# Shaping a nanobody against a hemerythrin-like protein

The target, a hemerythrin-like domain-containing protein from Candidatus Accumulibacter: MPFECLGPALEPHFRSEESGLLPAMLAGEEALVARTLREHAELRALVGRLPDADATTLLSFADLLSAHVRFEERELFAAAQLRLDQQD

The starting binder, a nanobody: QVQLQESGGGLVQAGGSLRLSCAASGTKFIILVMGWYRQAPGKEREFVAAILQDGLTYYADSVKGRFTISRDNAKNTVYLQMNSLKPEDTAVYYCAVLDLSGDYNPAYTYWGQGTQVTVSS

Structure prediction before any mutation:
Amino acid sequence: MPFECLGPALEPHFRSEESGLLPAMLAGEEALVARTLREHAELRALVGRLPDADATTLLSFADLLSAHVRFEERELFAAAQLRLDQQD
Amino acid sequence: QVQLQESGGGLVQAGGSLRLSCAASGTKFIILVMGWYRQAPGKEREFVAAILQDGLTYYADSVKGRFTISRDNAKNTVYLQMNSLKPEDTAVYYCAVLDLSGDYNPAYTYWGQGTQVTVSS
């Protein structure tokens, strides 16, 4: 698979969070929202470089993506669930 | 500290247009998100639109196709062009800015004082 296809595979996930979850968390969870947005921006930038990427860039992308998934599962979604449980 | 100056609200008839502005000023700010929320009497504050640092935009379903968010990064100003206004758009509109300041603390969301938009039928 050409590496330029990874952006289209990840972008729906980024947009779903950025359009729904993060706006709901902007008041009160600023650190989580900021981290999510910064990591999305870094991942988008790395995806743009993958077609010509050397091994160092490929490893940086894999490491950041893995860390981002863990952050989402362990911190972001946990905080989001607490906020949803408090909504009517 | 970031200070927000909102303008552009007012009274308009249904079908009309308004343009809101929000200028961010202060020192040492890195703006990740600029956006608009609104609160009608007796309701919860709701998301309207946001523009990210890289220019990506998002809208609530209720305003898609009618409202357009934009920003001028040189002026740290966000705009909301509101077309085809409906009475249900009546609310106080709040500018929101998510700032990442490197000197003092993690990210903070700053809120404007609000500007009233009233859409009469």

The target site is largely helical. Pro23, Leu26, Val33, Ala34 and Leu37 offer hydrophobic surface, while Arg15, Glu18, Ser19, Glu30 and Arg38 supply polar groups. Numbering runs sequentially along each chain, without an antibody scheme.

All structures and outcomes here are computed predictions, untested by experiment. Each round makes replacements in the parent, the best binder so far, and only improvements are carried forward.

## Round 1: p.Tyr58Asp

Problem: Tyr58 in the binder's CDR2 loop lies against target Arg15, Glu18 and Ser19, hydrogen bonding to Glu18. Would an aspartate variant bind less well than the parent?

Solution: Yes, far less well in the prediction, with no reliable binding pose. The new negative charge may repel target Glu18.

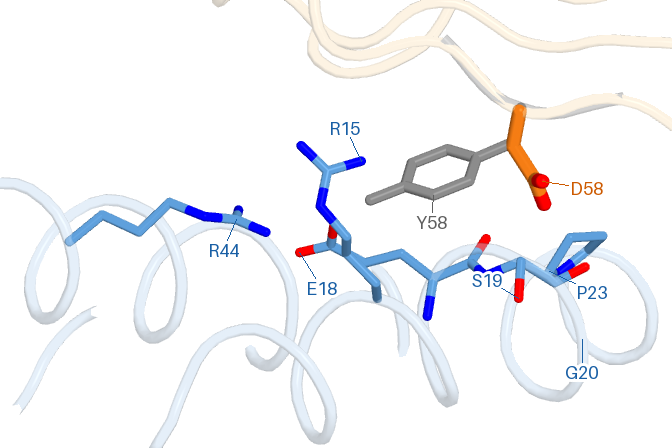
p.Tyr58Asp overlaid on the parent's pose, with the old side chain gray, the new orange, and target residues including Arg15 and Glu18 blue. Dashes in these pictures mark polar contacts in a single prediction; the description keeps to bonds found in a majority of the models.

## Round 2: p.Val33Ile and p.Tyr58His

Problem: Binder Val33, in CDR1, grazes target Leu37, while Tyr58 bonds to target Glu18. Are isoleucine and histidine, respectively, worth trying?

Solution: Probably not. Predicted binding falls steeply, and no convincing complex forms. Either new side chain could be a poor fit.

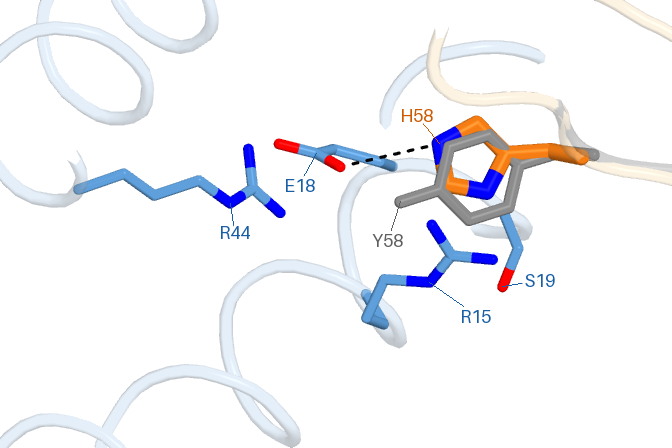
p.Tyr58His beside target Arg15, Glu18 and Ser19.

## Round 3: p.Leu32Lys and p.Val33Pro

Problem: In CDR1, Leu32 rests on target Ala34, and Val33 brushes target Leu37. True or false: lysine and proline here would boost affinity.

Solution: False; computed affinity plunges, and the binder's placement becomes uncertain. Lysine brings charge to a nonpolar contact and proline restricts the backbone, so either may be responsible.

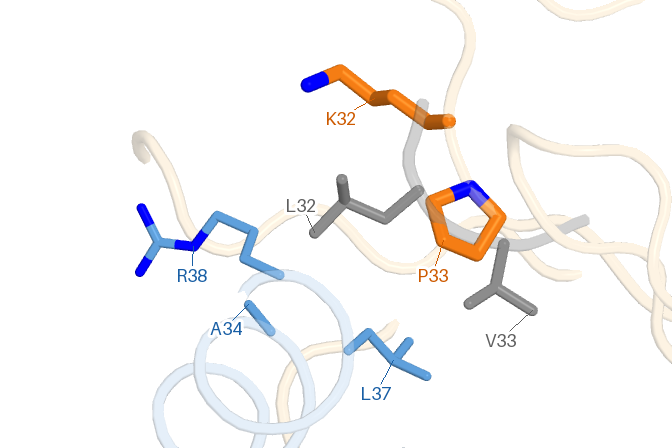
p.Leu32Lys and p.Val33Pro overlaid on the parent's pose, near target Ala34, Leu37 and Arg38.

## Round 4: p.Leu98Ile and p.Pro106Thr

Problem: In CDR3, Leu98 nestles among target Leu26, Glu30, Val33 and Ala34, while Pro106 makes no lasting contact. Would isoleucine and threonine here weaken binding?

Solution: Yes, severely, according to the model, which finds no dependable pose. Isoleucine branches closer to the backbone, and losing proline may loosen the loop, but this pair cannot separate those effects.

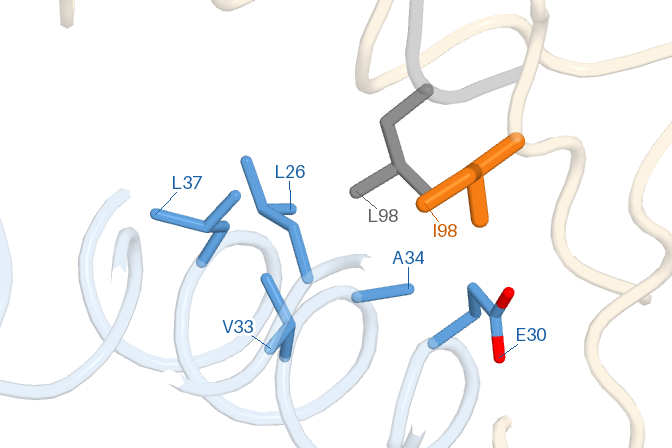
p.Leu98Ile among target Leu26, Glu30, Val33 and Ala34.

## Round 5: p.Leu56His

Problem: Leu56 in CDR2 only skims target Glu11, Arg15, Glu18 and Arg44. Is histidine worth it?

Solution: Probably, yes. A gain in binding is predicted, and this becomes the parent. His56 hydrogen bonds to target Glu11 and leans on Arg15 and Arg44. A polar ring plausibly suits these charged neighbours better than leucine does. Binder Leu32 also gains contact with target Arg38, and binder Val33 with target Leu22.

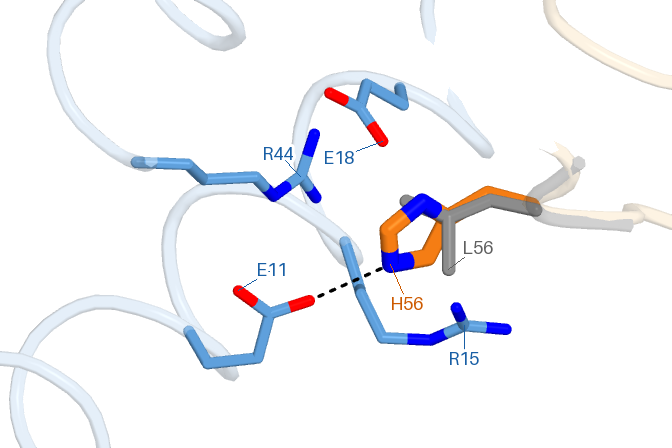
p.Leu56His with target Glu11, Arg15, Glu18 and Arg44.

## Round 6: p.Leu52Arg, p.Pro106Gln and p.Ala107Ser

Problem: Leu52 in CDR2 contacts target Glu18 and Leu37. In CDR3, Pro106 grazes target Ala31, and Ala107 meets target Glu30. True or false: arginine, glutamine and serine here would raise affinity.

Solution: False; expected affinity drops sharply, with no trustworthy pose. Making three nonpolar side chains polar may spoil packing or loop shape, though none can be singled out.

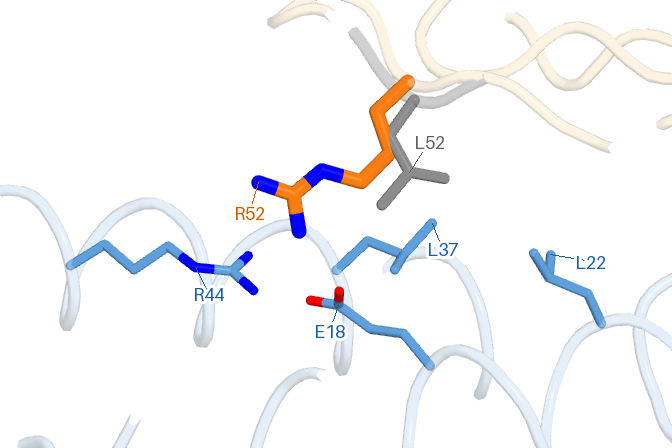
p.Leu52Arg overlaid on the parent's pose, near target Glu18, Leu22 and Leu37.

## Round 7: p.Val33Tyr, p.Asp99Ala and p.Asn105Gly

Problem: Binder Val33 now touches target Leu22, while Asp99 and Asn105 in CDR3 have no steady partners on the target. Would tyrosine, alanine and glycine here bind less well?

Solution: No, the variant is predicted to bind better, and all three replacements enter the parent. Tyr33 reaches target Leu26 and Leu37, while binder Ala99 and Gly105 make no steady contact. The ring may cover the hydrophobic patch more fully, although the CDR3 changes could contribute indirectly.

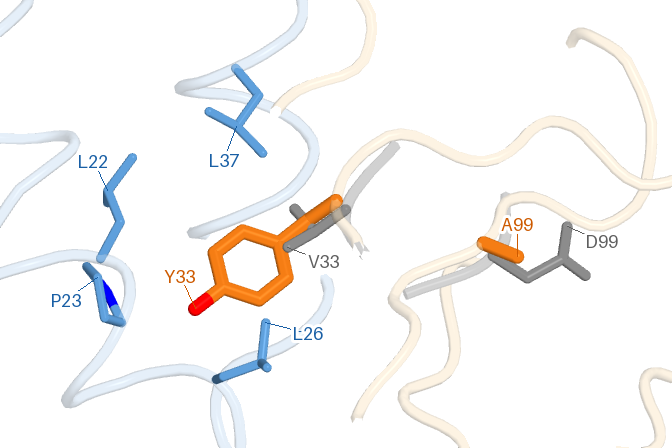
p.Val33Tyr and p.Asp99Ala with target Leu22, Pro23, Leu26 and Leu37.

## Round 8: p.Tyr58Arg and p.Ala107Val

Problem: Binder Tyr58 still lies against target Arg15, Glu18 and Ser19, and binder Ala107 against target Glu30. Are arginine and valine worthwhile here?

Solution: Probably not; modelled binding is far weaker, and the pose is unresolved. Arginine might repel target Arg15, or valine might crowd a space suited to alanine.

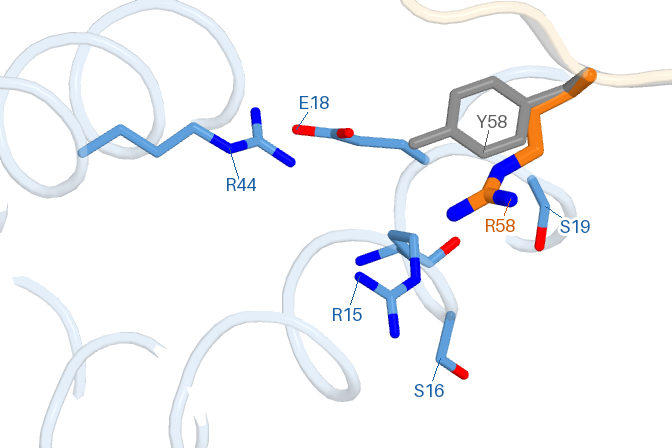
p.Tyr58Arg overlaid on the parent's pose, near target Arg15, Glu18 and Arg44.

## Round 9: p.Pro106Gly

Problem: Pro106 in CDR3 has no consistent contact with the target. True or false: glycine would boost affinity.

Solution: False; predicted affinity goes down. Glycine makes no steady contact either, so contacts do not explain the loss. Proline's rigidity may help hold CDR3 in shape.

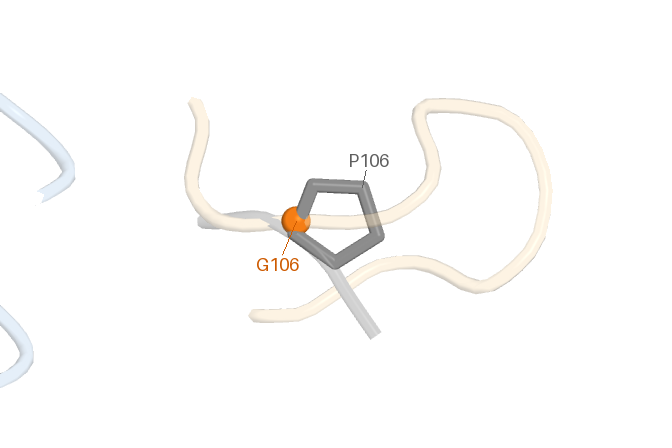
p.Pro106Gly, with no target residue near enough to draw.

## Round 10: p.Tyr58Ala

Problem: Alanine at binder position 58 removes the ring lying against target Arg15, Glu18 and Ser19, along with its hydrogen bond. Would this variant bind less well?

Solution: No, about as well in the model, so the parent keeps Tyr58. Ala58 still touches target Glu18 and Ser19. Binder Phe47 gains contact with target Ser19, and binder His56 bonds to target Arg44, perhaps compensating. The ring appears dispensable in this parent, suggesting that aspartate's earlier cost comes from what it adds.

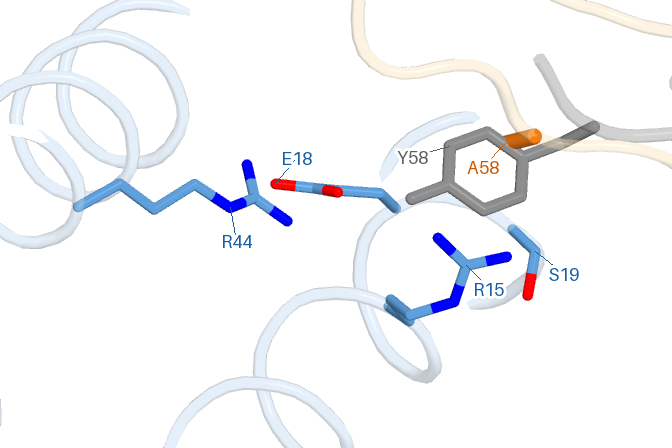
p.Tyr58Ala beside target Arg15, Glu18 and Ser19.

## Round 11: p.His56Gly, p.Tyr58Ala and p.Thr109Asp

Problem: Binder His56 and Tyr58 hydrogen bond to target Glu11 and Glu18, respectively. Thr109 in CDR3 bonds to the backbone of target Leu26 and touches Glu30. Are glycine, alanine and aspartate worth trying at these three positions?

Solution: Probably not; a large loss of binding is predicted, without a credible pose. Since Ala58 alone is tolerated, suspicion falls on losing histidine's contacts or placing aspartate near target Glu30.

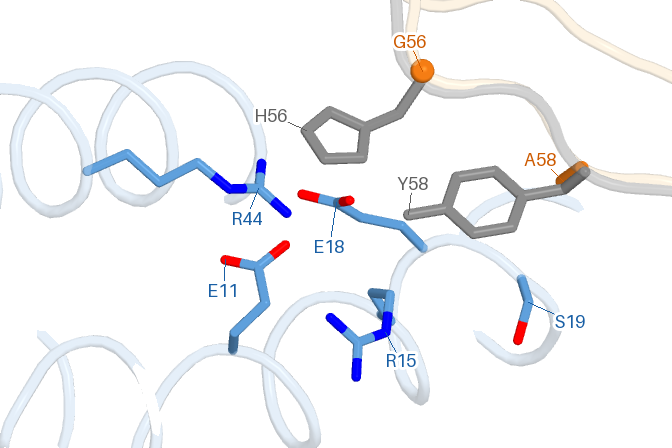
p.Tyr58Ala and p.His56Gly overlaid on the parent's pose, near target Glu11, Glu18 and Arg44.

## Round 12: p.Leu32Tyr and p.Tyr58Trp

Problem: Binder Leu32 meets target Ala34 and Arg38, while binder Tyr58 sits by target Arg15, Glu18 and Ser19. True or false: enlarging them to tyrosine and tryptophan would raise affinity.

Solution: False; computed affinity is much lower, and no clear binding mode emerges. Either bulkier side chain may overcrowd the interface.

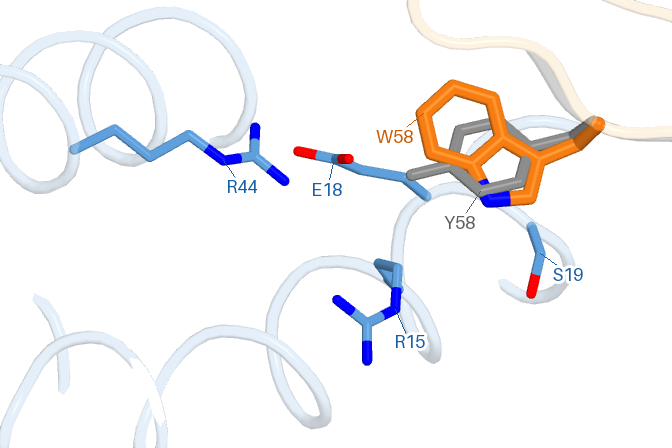
p.Tyr58Trp overlaid on the parent's pose, near target Arg15, Glu18 and Ser19.

## Round 13: p.Tyr33Leu, p.Tyr58Ala and p.Thr109Asp

Problem: Binder Tyr33 covers target Leu26 and Leu37, while binder Tyr58 and Thr109 bond to target Glu18 and the Leu26 backbone, respectively. Would leucine, alanine and aspartate here weaken binding?

Solution: Yes, greatly, in a prediction that leaves the pose in doubt. Asp109 recurs from round 11, consistent with repulsion by target Glu30, but it is never tested alone, and losing the Tyr33 ring may also matter.

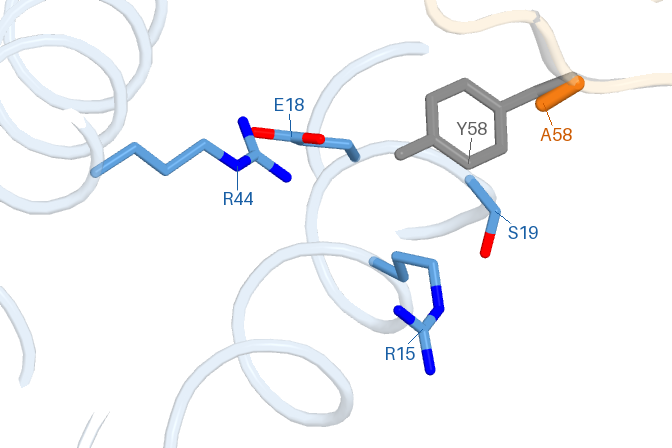
p.Tyr58Ala overlaid on the parent's pose, near target Glu18, Ser19 and Arg44.

## Round 14: p.Ala96Gly and p.Leu98Gln

Problem: In CDR3, Ala96 lightly touches target Leu26, and Leu98 sits among target Leu26, Glu30, Val33 and Ala34. Are glycine and glutamine worth it?

Solution: Probably not; predicted binding falls a long way, and the binder docks differently. Gln98 bonds to the backbone of target Pro2 and touches Phe3, while binder Gly96 has no steady contact. A polar amide likely suits the original hydrophobic patch poorly, though glycine may contribute.

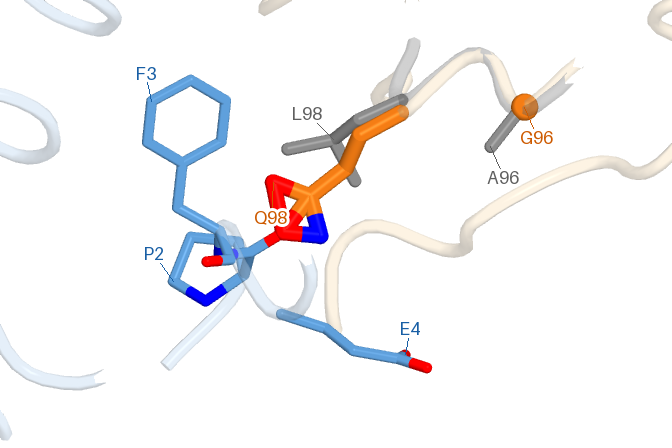
p.Leu98Gln and p.Ala96Gly near target Pro2, Phe3 and Glu4, with the parent overlaid on the new pose.

## Round 15: p.Leu98Ile and p.Leu100Phe

Problem: Binder Leu98 occupies the patch around target Leu26 and Ala34, and Leu100, also in CDR3, rests on target Arg38. True or false: isoleucine and phenylalanine here would boost affinity.

Solution: True, predicted affinity rises, and this becomes the parent. Ile98 contacts target Leu26, Ala34 and Leu37. Binder Phe100 lies against target Arg38, where an aromatic ring could attract the positive charge. Elsewhere, binder Asp54 switches its salt bridge from target Arg44 to Arg15.

Neither replacement earns sole credit. Still, Ile98 is evidently acceptable here, hinting that round 4's loss involves p.Pro106Thr, although the parents differ.

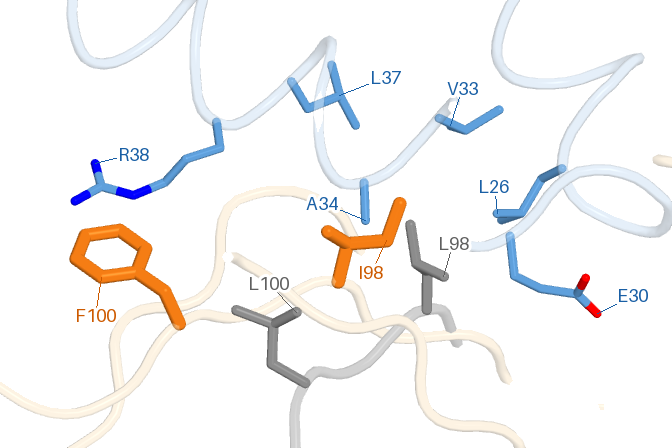
p.Leu98Ile and p.Leu100Phe with target Leu26, Ala34, Leu37 and Arg38.

## Round 16: p.Leu52Arg, p.His56Ala and p.Ile98Lys

Problem: Binder Leu52 touches target Glu18, and binder His56 now bonds to target Arg15. Ile98 covers target Leu26, Ala34 and Leu37. Would arginine, alanine and lysine here bind less well?

Solution: Yes, far less well in the model, and in a different pose. Arg52 forms a salt bridge with target Glu29 and touches Ala79 and Leu82, while binder Ala56 and Lys98 lack steady contacts. Burying new charge at the original site may be too costly, and losing histidine could add to that.

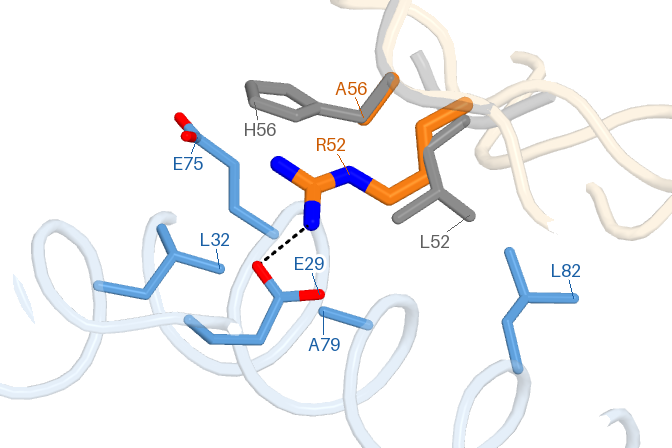
p.Leu52Arg and p.His56Ala near target Glu29, Ala79 and Leu82, with the parent overlaid on the new pose.

## What this target wants

The best design comes from round 15 and is predicted to bind far better than the start, with a confidently modelled interface. It carries p.Val33Tyr, p.Leu56His, p.Leu98Ile, p.Asp99Ala, p.Leu100Phe and p.Asn105Gly.

Its sequence: QVQLQESGGGLVQAGGSLRLSCAASGTKFIILYMGWYRQAPGKEREFVAAILQDGHTYYADSVKGRFTISRDNAKNTVYLQMNSLKPEDTAVYYCAVIAFSGDYGPAYTYWGQGTQVTVSS

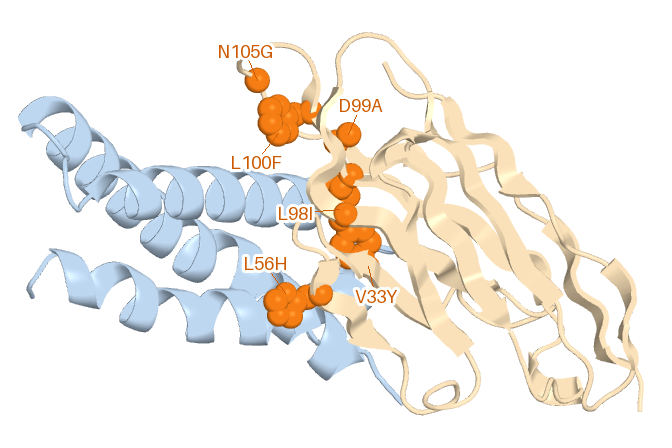
The final complex, with the target pale blue, the binder pale orange, and side chains that differ from the start as orange spheres.

The predictions favor hydrophobic and aromatic cover for target Pro23, Leu26, Ala34 and Leu37. The binder supplies it through Leu32, Tyr33 and Ile98, helped by framework Tyr37 and Phe47.

Around that core, they favor partners for the target's charges. Target Arg15 takes a hydrogen bond from binder His56 and a salt bridge from Asp54. Target Arg38 meets the binder's Phe100 ring, small Ala107 and Gly105 backbone. Target Glu30 bonds to the binder's uncharged Thr109 and Trp111. Binder position 58 accepts tyrosine or alanine, and position 106 prefers proline despite making little contact.

The predictions argue directly against Asp58 and Gly106 in the binder. Less certainly, because the replacements come in groups, they discourage polar or charged side chains at 98, positive charge at 32, 52 or 58, extra bulk at 32 or 58, and aspartate at 109.